Biochemist: The target is a bacterial DUF2442 domain-containing protein: MNSMPRVTHVEAKADYVLAVTFDDGTHGEISLADRLFGPMFEPLKDPAFFAQAKVDQFGAICWPNEADIAPDALYRKIKSEQTGTVCR

The starting binder is a nanobody, numbered sequentially rather than by an antibody scheme: QVQLQESGGGLVQPGGSLRLSCAASGFTVSNYIMYWVRQAPGEGREWVSVIFRRGDSTYYADSVKGRFTIARDNVKNTLYLLMDSLKSDDTAVYYCAAISRGRLEDEEPDHWGQGTQVTVSS

Co-folded model of the target and the binder:
Amino acid sequence: MNSMPRVTHVEAKADYVLAVTFDDGTHGEISLADRLFGPMFEPLKDPAFFAQAKVDQFGAICWPNEADIAPDALYRKIKSEQTGTVCR
Amino acid sequence: QVQLQESGGGLVQPGGSLRLSCAASGFTVSNYIMYWVRQAPGEGREWVSVIFRRGDSTYYADSVKGRFTIARDNVKNTLYLLMDSLKSDDTAVYYCAAISRGRLEDEEPDHWGQGTQVTVSS
Repeated sequence: MNSMPRVTHVEAKADYVLAVTFDDGTHGEISLADRLFGPMFEPLKDPAFFAQAKVDQFGAICWPNEADIAPDALYRKIKSEQTGTVCR
Repeated sequence: QVQLQESGGGLVQPGGSLRLSCAASGFTVSNYIMYWVRQAPGEGREWVSVIFRRGDSTYYADSVKGRFTIARDNVKNTLYLLMDSLKSDDTAVYYCAAISRGRLEDEEPDHWGQGTQVTVSS
């Protein structure tokens, strides 16, 4: 699944964690706690708003304010964490 | 050519009020997510307030919540920041910015203004 990863399921968990599953069966968790700044992502500090994460028709994660996470970037980050590589 | 032009800054006493304006040309403000950012001397940029294109939803940084109001006038193609109960910590250059996409890790807006100085001192 090298060309077009798509998120098929997202669950918002405590402490700004997302549990995600991709169309190739890859799954993992990613913390957004250190990413929640700026005009688009700081509103996600409200846990009720963070919990509204959903998958859009393109397989990306999105929120009602049009903040989004690209599925290919998310896929690479999860794979990087599973191999022990730290992305700074 | 796209431009954002801020105005309305100045010197004000603590507790005072100001209204900043950001006039847009070359694009329609209702098609963008519009926001204000400020930068105090020797500090990084700090976002202040955002207004989203759909539903005109607004959000504020904790440091200004309850004191500042963002507004958009689509007829005048202008963004506003209404600033009340100003404190010395609000002293900064204020910029308006436009962004067409809210993607994680995209840190640069599509368009910046040139900035307007706000100084709060007694």

Where do they meet?

Structural biologist: Around the target's Pro39–Met40 loop, the helical Phe41 to Pro43, and a strand bearing acidic Glu66 and Asp68. All three binder CDRs and some framework residues reach this site. Structures and outcomes alike are computed, with nothing measured in a lab.

Biochemist: Each round builds on the best design so far, the template. How would you characterise the outcome of G102D?

Structural biologist: Impaired binding is predicted. In CDR3, Gly102 makes a backbone-to-backbone hydrogen bond with the target's Asp68. With aspartate, the binder cannot be placed reliably, perhaps because a side chain crowds that strand.

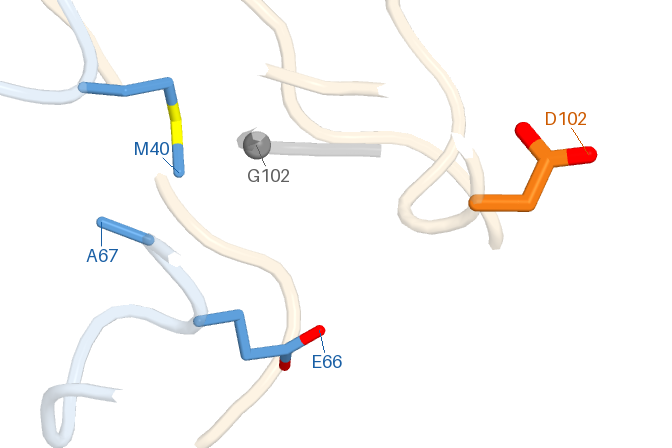
G102D overlaid on the earlier pose, with the old residue gray, the new orange, and target Met40, Glu66 and Ala67 blue. Only one of the repeated predictions is pictured each time, with dashes for its possible hydrogen bonds; only those that persist from model to model count as bonds in the text.

Biochemist: Does it bind better with I33V/L104K?

Structural biologist: No, worse, as modelled. CDR1's Ile33 touched target Met40, while CDR3's Leu104 nestled against target Arg35, Phe41 and Ile69. The variant has no dependable pose. Burying lysine could be costly, but neither substitution is tested alone.

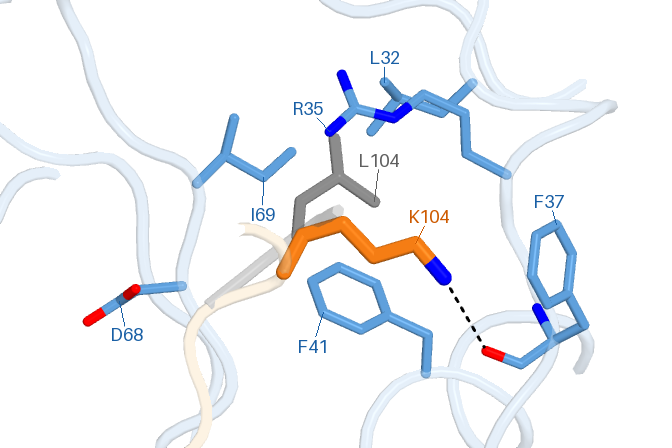
L104K among target Leu32, Arg35, Phe37, Phe41, Asp68 and Ile69.

Biochemist: What's the binding outcome of R54P?

Structural biologist: A large predicted improvement, making this the template. CDR2's Arg54 only grazed target Glu66; proline rests against it, and the binder's Arg53 now does too. Proline may stiffen the loop in a useful shape.

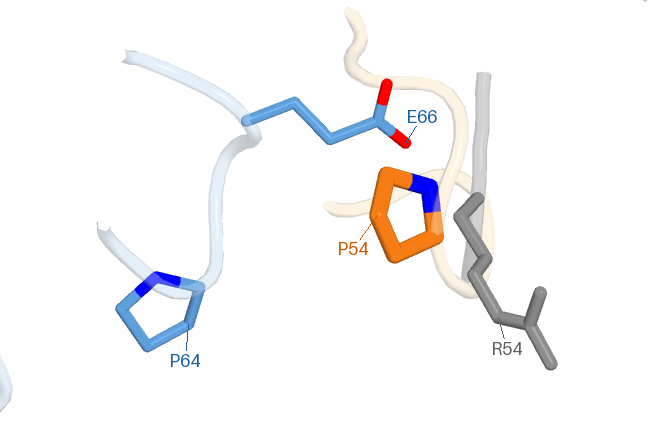
R54P beside target Pro64 and Glu66.

Biochemist: Is the D56G variant a stronger binder?

Structural biologist: No, it's predicted to be far weaker. Neither residue at this CDR2 position keeps a target contact, yet the binder's Arg53 and Pro54 lose their packing against target Glu66, while its Glu107 gains target Phe41. Glycine may loosen the loop.

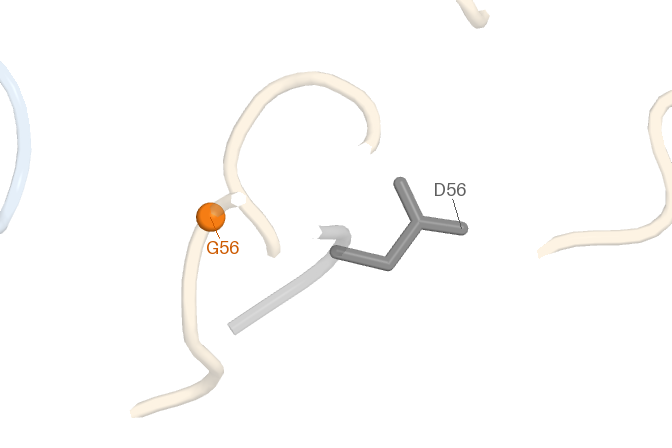
D56G, with the old binder overlaid on the new pose and no target residue close enough to draw.

Biochemist: Does Y59E disrupt association?

Structural biologist: Yes, severely, in the prediction. Both side chains at this CDR2 position touch target Pro43, and the binder's Arg101 even gains a salt bridge to target Asp68. Losing the ring, or bringing an acid near target Glu42, may outweigh that.

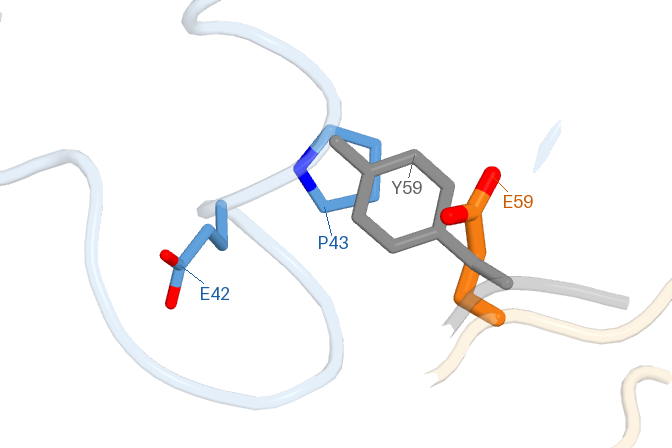
Y59E beside target Glu42 and Pro43.

Biochemist: Suppose R103N were introduced. What would happen?

Structural biologist: Binding is expected to weaken greatly. CDR3's Arg103 lies against target Asp68 and Ala70, forming a salt bridge with the former. Short, neutral asparagine cannot supply that bridge, which may be why no convincing pose emerges.

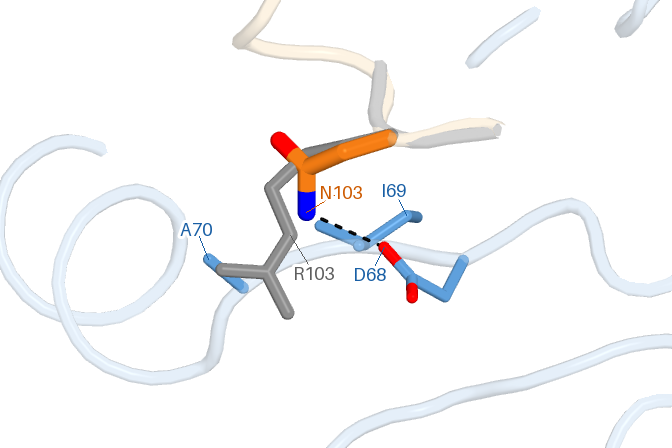
R103N beside target Asp68, Ile69 and Ala70.

Biochemist: How would you characterise F52Y?

Structural biologist: Improved binding is predicted, and it joins the template. The CDR2 ring keeps its contacts with target Met40 and Asn65, while the added hydroxyl hydrogen-bonds to the backbone of target Pro39. That extra bond plausibly explains the gain.

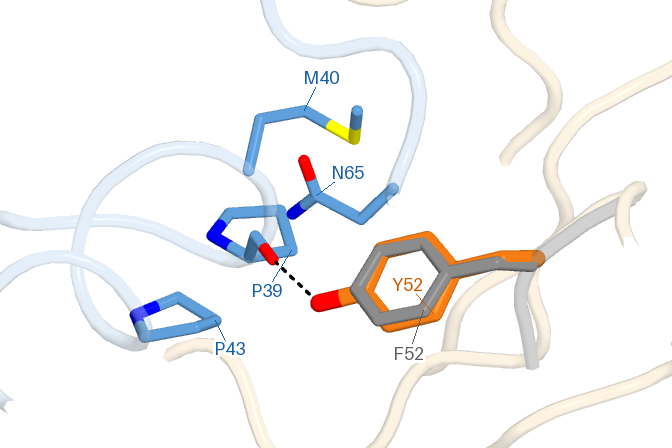
F52Y among target Pro39, Met40, Pro43 and Asn65.

Biochemist: Does it bind better with Y35F?

Structural biologist: No, about the same is predicted, so the template keeps tyrosine. Either ring at this CDR1 position sits against target Pro39, suggesting that this hydroxyl contributes little.

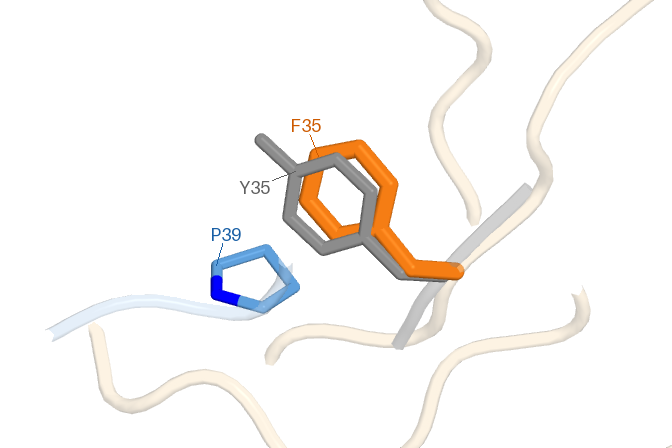
Y35F beside target Pro39.

Biochemist: What's the outcome of R53H?

Structural biologist: A large reduction in predicted binding. In CDR2, histidine still touches target Glu66, but a hydrogen bond replaces arginine's salt bridge. Histidine is mostly neutral, so the positive charge probably matters.

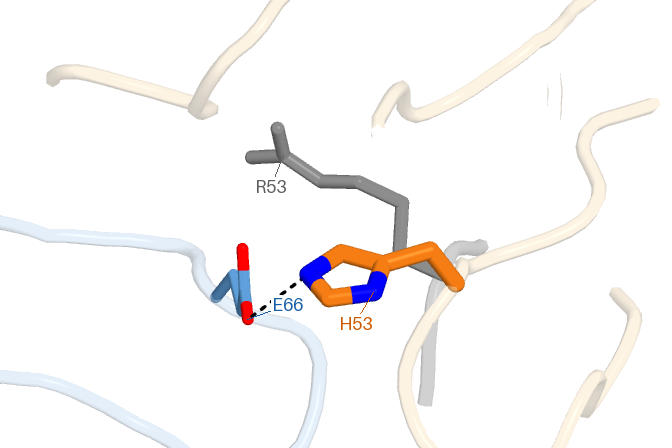
R53H beside target Glu66.

Biochemist: Is V50L a stronger binder?

Structural biologist: No, it's modelled as much weaker. CDR2's Val50 fits against target Pro39, whereas leucine leaves the binder's placement uncertain. The space may be too tight for a longer side chain.

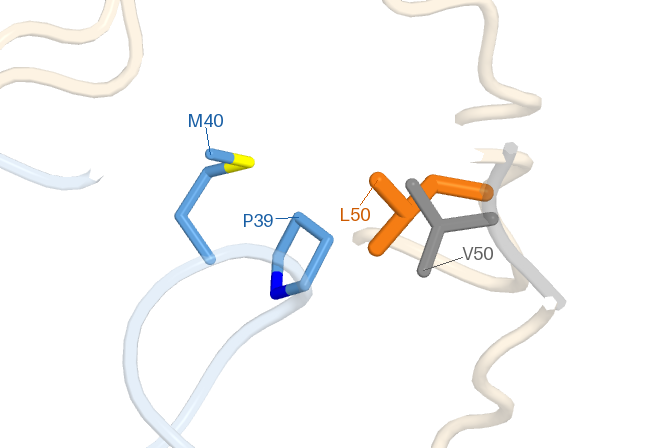
V50L beside target Pro39 and Met40.

Biochemist: Does Y59R disrupt association?

Structural biologist: Yes, it's predicted to suffer. In this template Tyr59 covers target Glu42 and Pro43; arginine retains only Pro43. Since both charges fare worse here, the aromatic face seems to be what counts.

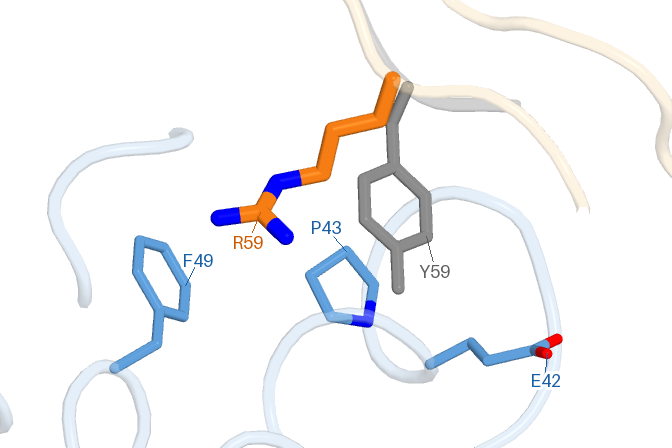
Y59R beside target Glu42, Pro43 and Phe49.

Biochemist: Suppose R103K were introduced?

Structural biologist: Binding is expected to weaken. Lysine merely brushes target Phe41 and Asp68, losing arginine's salt bridge. The binder's Arg101 picks up that bridge, but its Glu105 abandons target Arg35, bonding to the backbone of target Ala70 near the like-charged Asp68. Charge alone apparently cannot replace arginine's reach and shape.

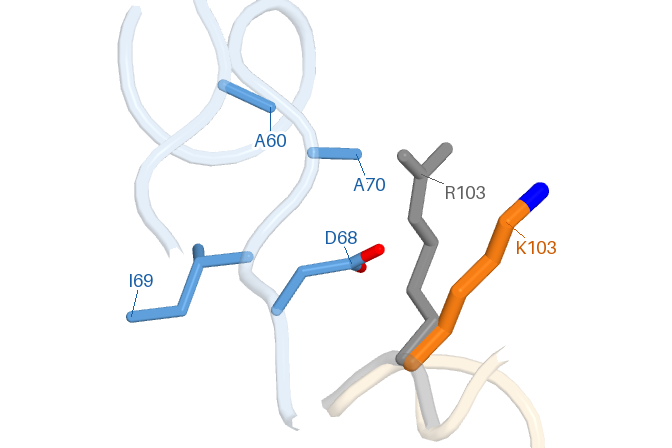
R103K beside target Ala60, Asp68, Ile69 and Ala70.

Biochemist: How would you characterise P54K?

Structural biologist: Predicted binding is essentially unchanged, and proline stays. Lysine only skims target Glu66, so proline's packing and rigidity look dispensable. The earlier gain may owe more to removing arginine, though the contacts don't show why.

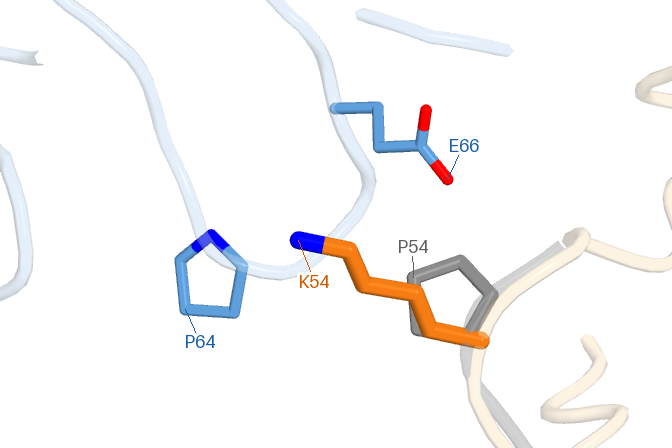
P54K beside target Pro64 and Glu66.

Biochemist: Does it bind better with G102Y?

Structural biologist: No, far worse, as computed. Tyrosine keeps the backbone bond to target Asp68 and adds contacts with target Met40 and Phe41, so the contacts don't explain the loss. The loop may need glycine's small size or backbone freedom.

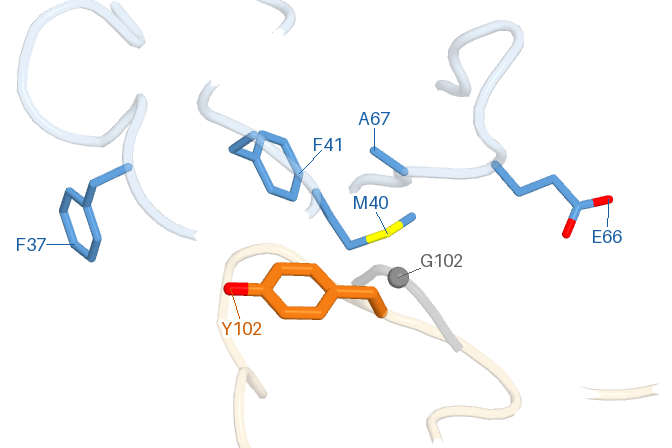
G102Y among target Phe37, Met40, Phe41, Glu66 and Ala67.

Biochemist: What's the outcome of R101G/G102E?

Structural biologist: A large predicted reduction, with no trustworthy pose. CDR3's Arg101 had only glancing contact with target Asp68, while Gly102 bonded to its backbone. This fits the other losses on replacing Gly102, but R101G could contribute.

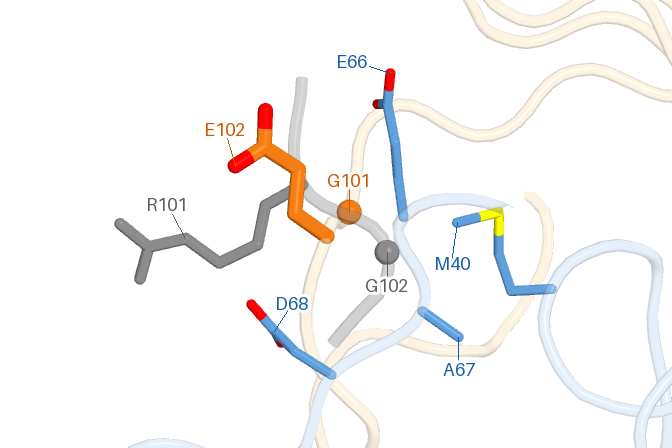
R101G/G102E beside target Met40, Glu66, Ala67 and Asp68.

Biochemist: Is the Y35L/I99L variant a stronger binder?

Structural biologist: Yes, it's predicted to be stronger, and it becomes the template. Like their predecessors, CDR1's Leu35 touches target Pro39 and CDR3's Leu99 touches target Met40. The binder's Glu107 gains contact with target Phe41, while framework Trp47 loses its hydrogen bond to target Glu42. The nonpolar fit may be better, but neither substitution can take sole credit.

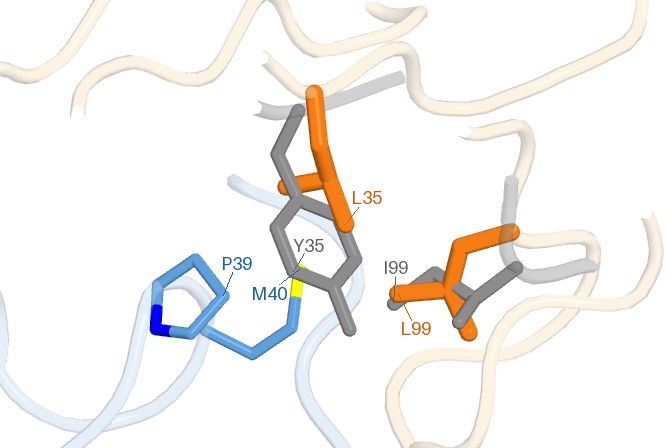
Y35L/I99L beside target Pro39 and Met40.

Biochemist: Does Y52K disrupt association?

Structural biologist: Yes, sharply, in the prediction. Tyrosine's contacts with target Pro39, Met40 and Asn65 give way to a lysine that touches target Glu66 and bonds to the backbone of target Pro64. The binder's Ile33, Trp47 and Arg53 gain interactions, while Pro54, Tyr59 and Glu107 lose some. The rearrangement apparently cannot make up for the ring.

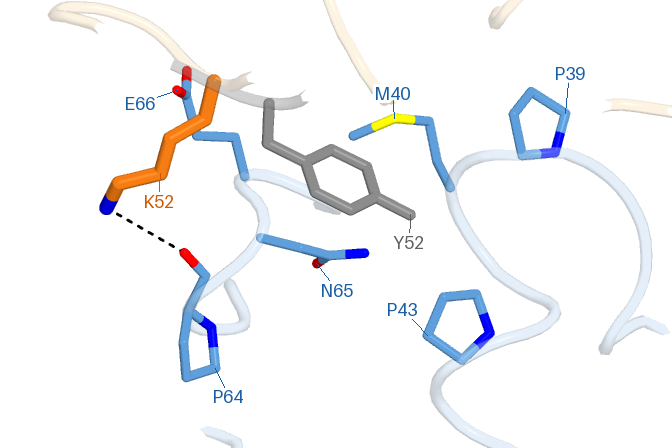
Y52K among target Pro39, Met40, Pro43, Pro64, Asn65 and Glu66.

Biochemist: Which design ranks best overall?

Structural biologist: The one carrying Y35L/F52Y/R54P/I99L, predicted to bind far better than the start, with a confidently modelled interface: QVQLQESGGGLVQPGGSLRLSCAASGFTVSNYIMLWVRQAPGEGREWVSVIYRPGDSTYYADSVKGRFTIARDNVKNTLYLLMDSLKSDDTAVYYCAALSRGRLEDEEPDHWGQGTQVTVSS

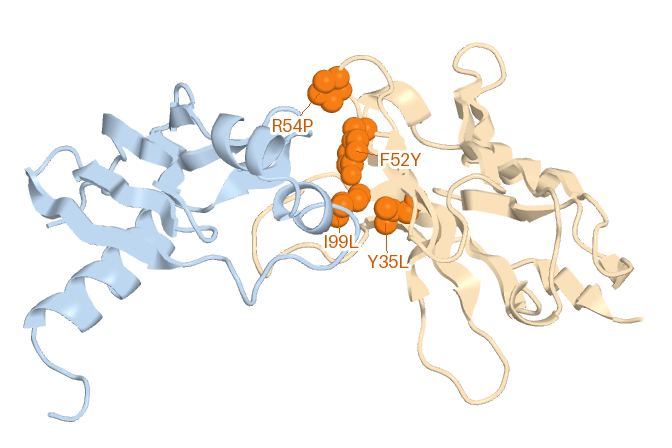
The final complex, with the target pale blue, the binder pale orange, and side chains that differ from the start as orange spheres.

Biochemist: So what does this target want from a binder?

Structural biologist: The predictions favor a snug, nonpolar surface around the target's Pro39 and Met40, supplied by the binder's Ile33, Leu35, Trp47, Val50 and Leu99. They favor tyrosine at binder position 52, combining packing with a hydrogen bond, and at 59, spreading a ring over the target's helix.

Along the acidic strand, they favor arginines at binder positions 53 and 103, paired with target Glu66 and Asp68. The binder's Gly102 and Leu104 hold that strand backbone to backbone, with the leucine also reaching target Phe41 and Ile69. Binder position 54 does well with proline or lysine, and Asp56 is worth keeping despite lacking a steady contact.

They argue against replacing the binder's Gly102, enlarging Val50, putting charges in place of Tyr52 or Tyr59, or exchanging either salt-bridging arginine, even for a seemingly similar residue.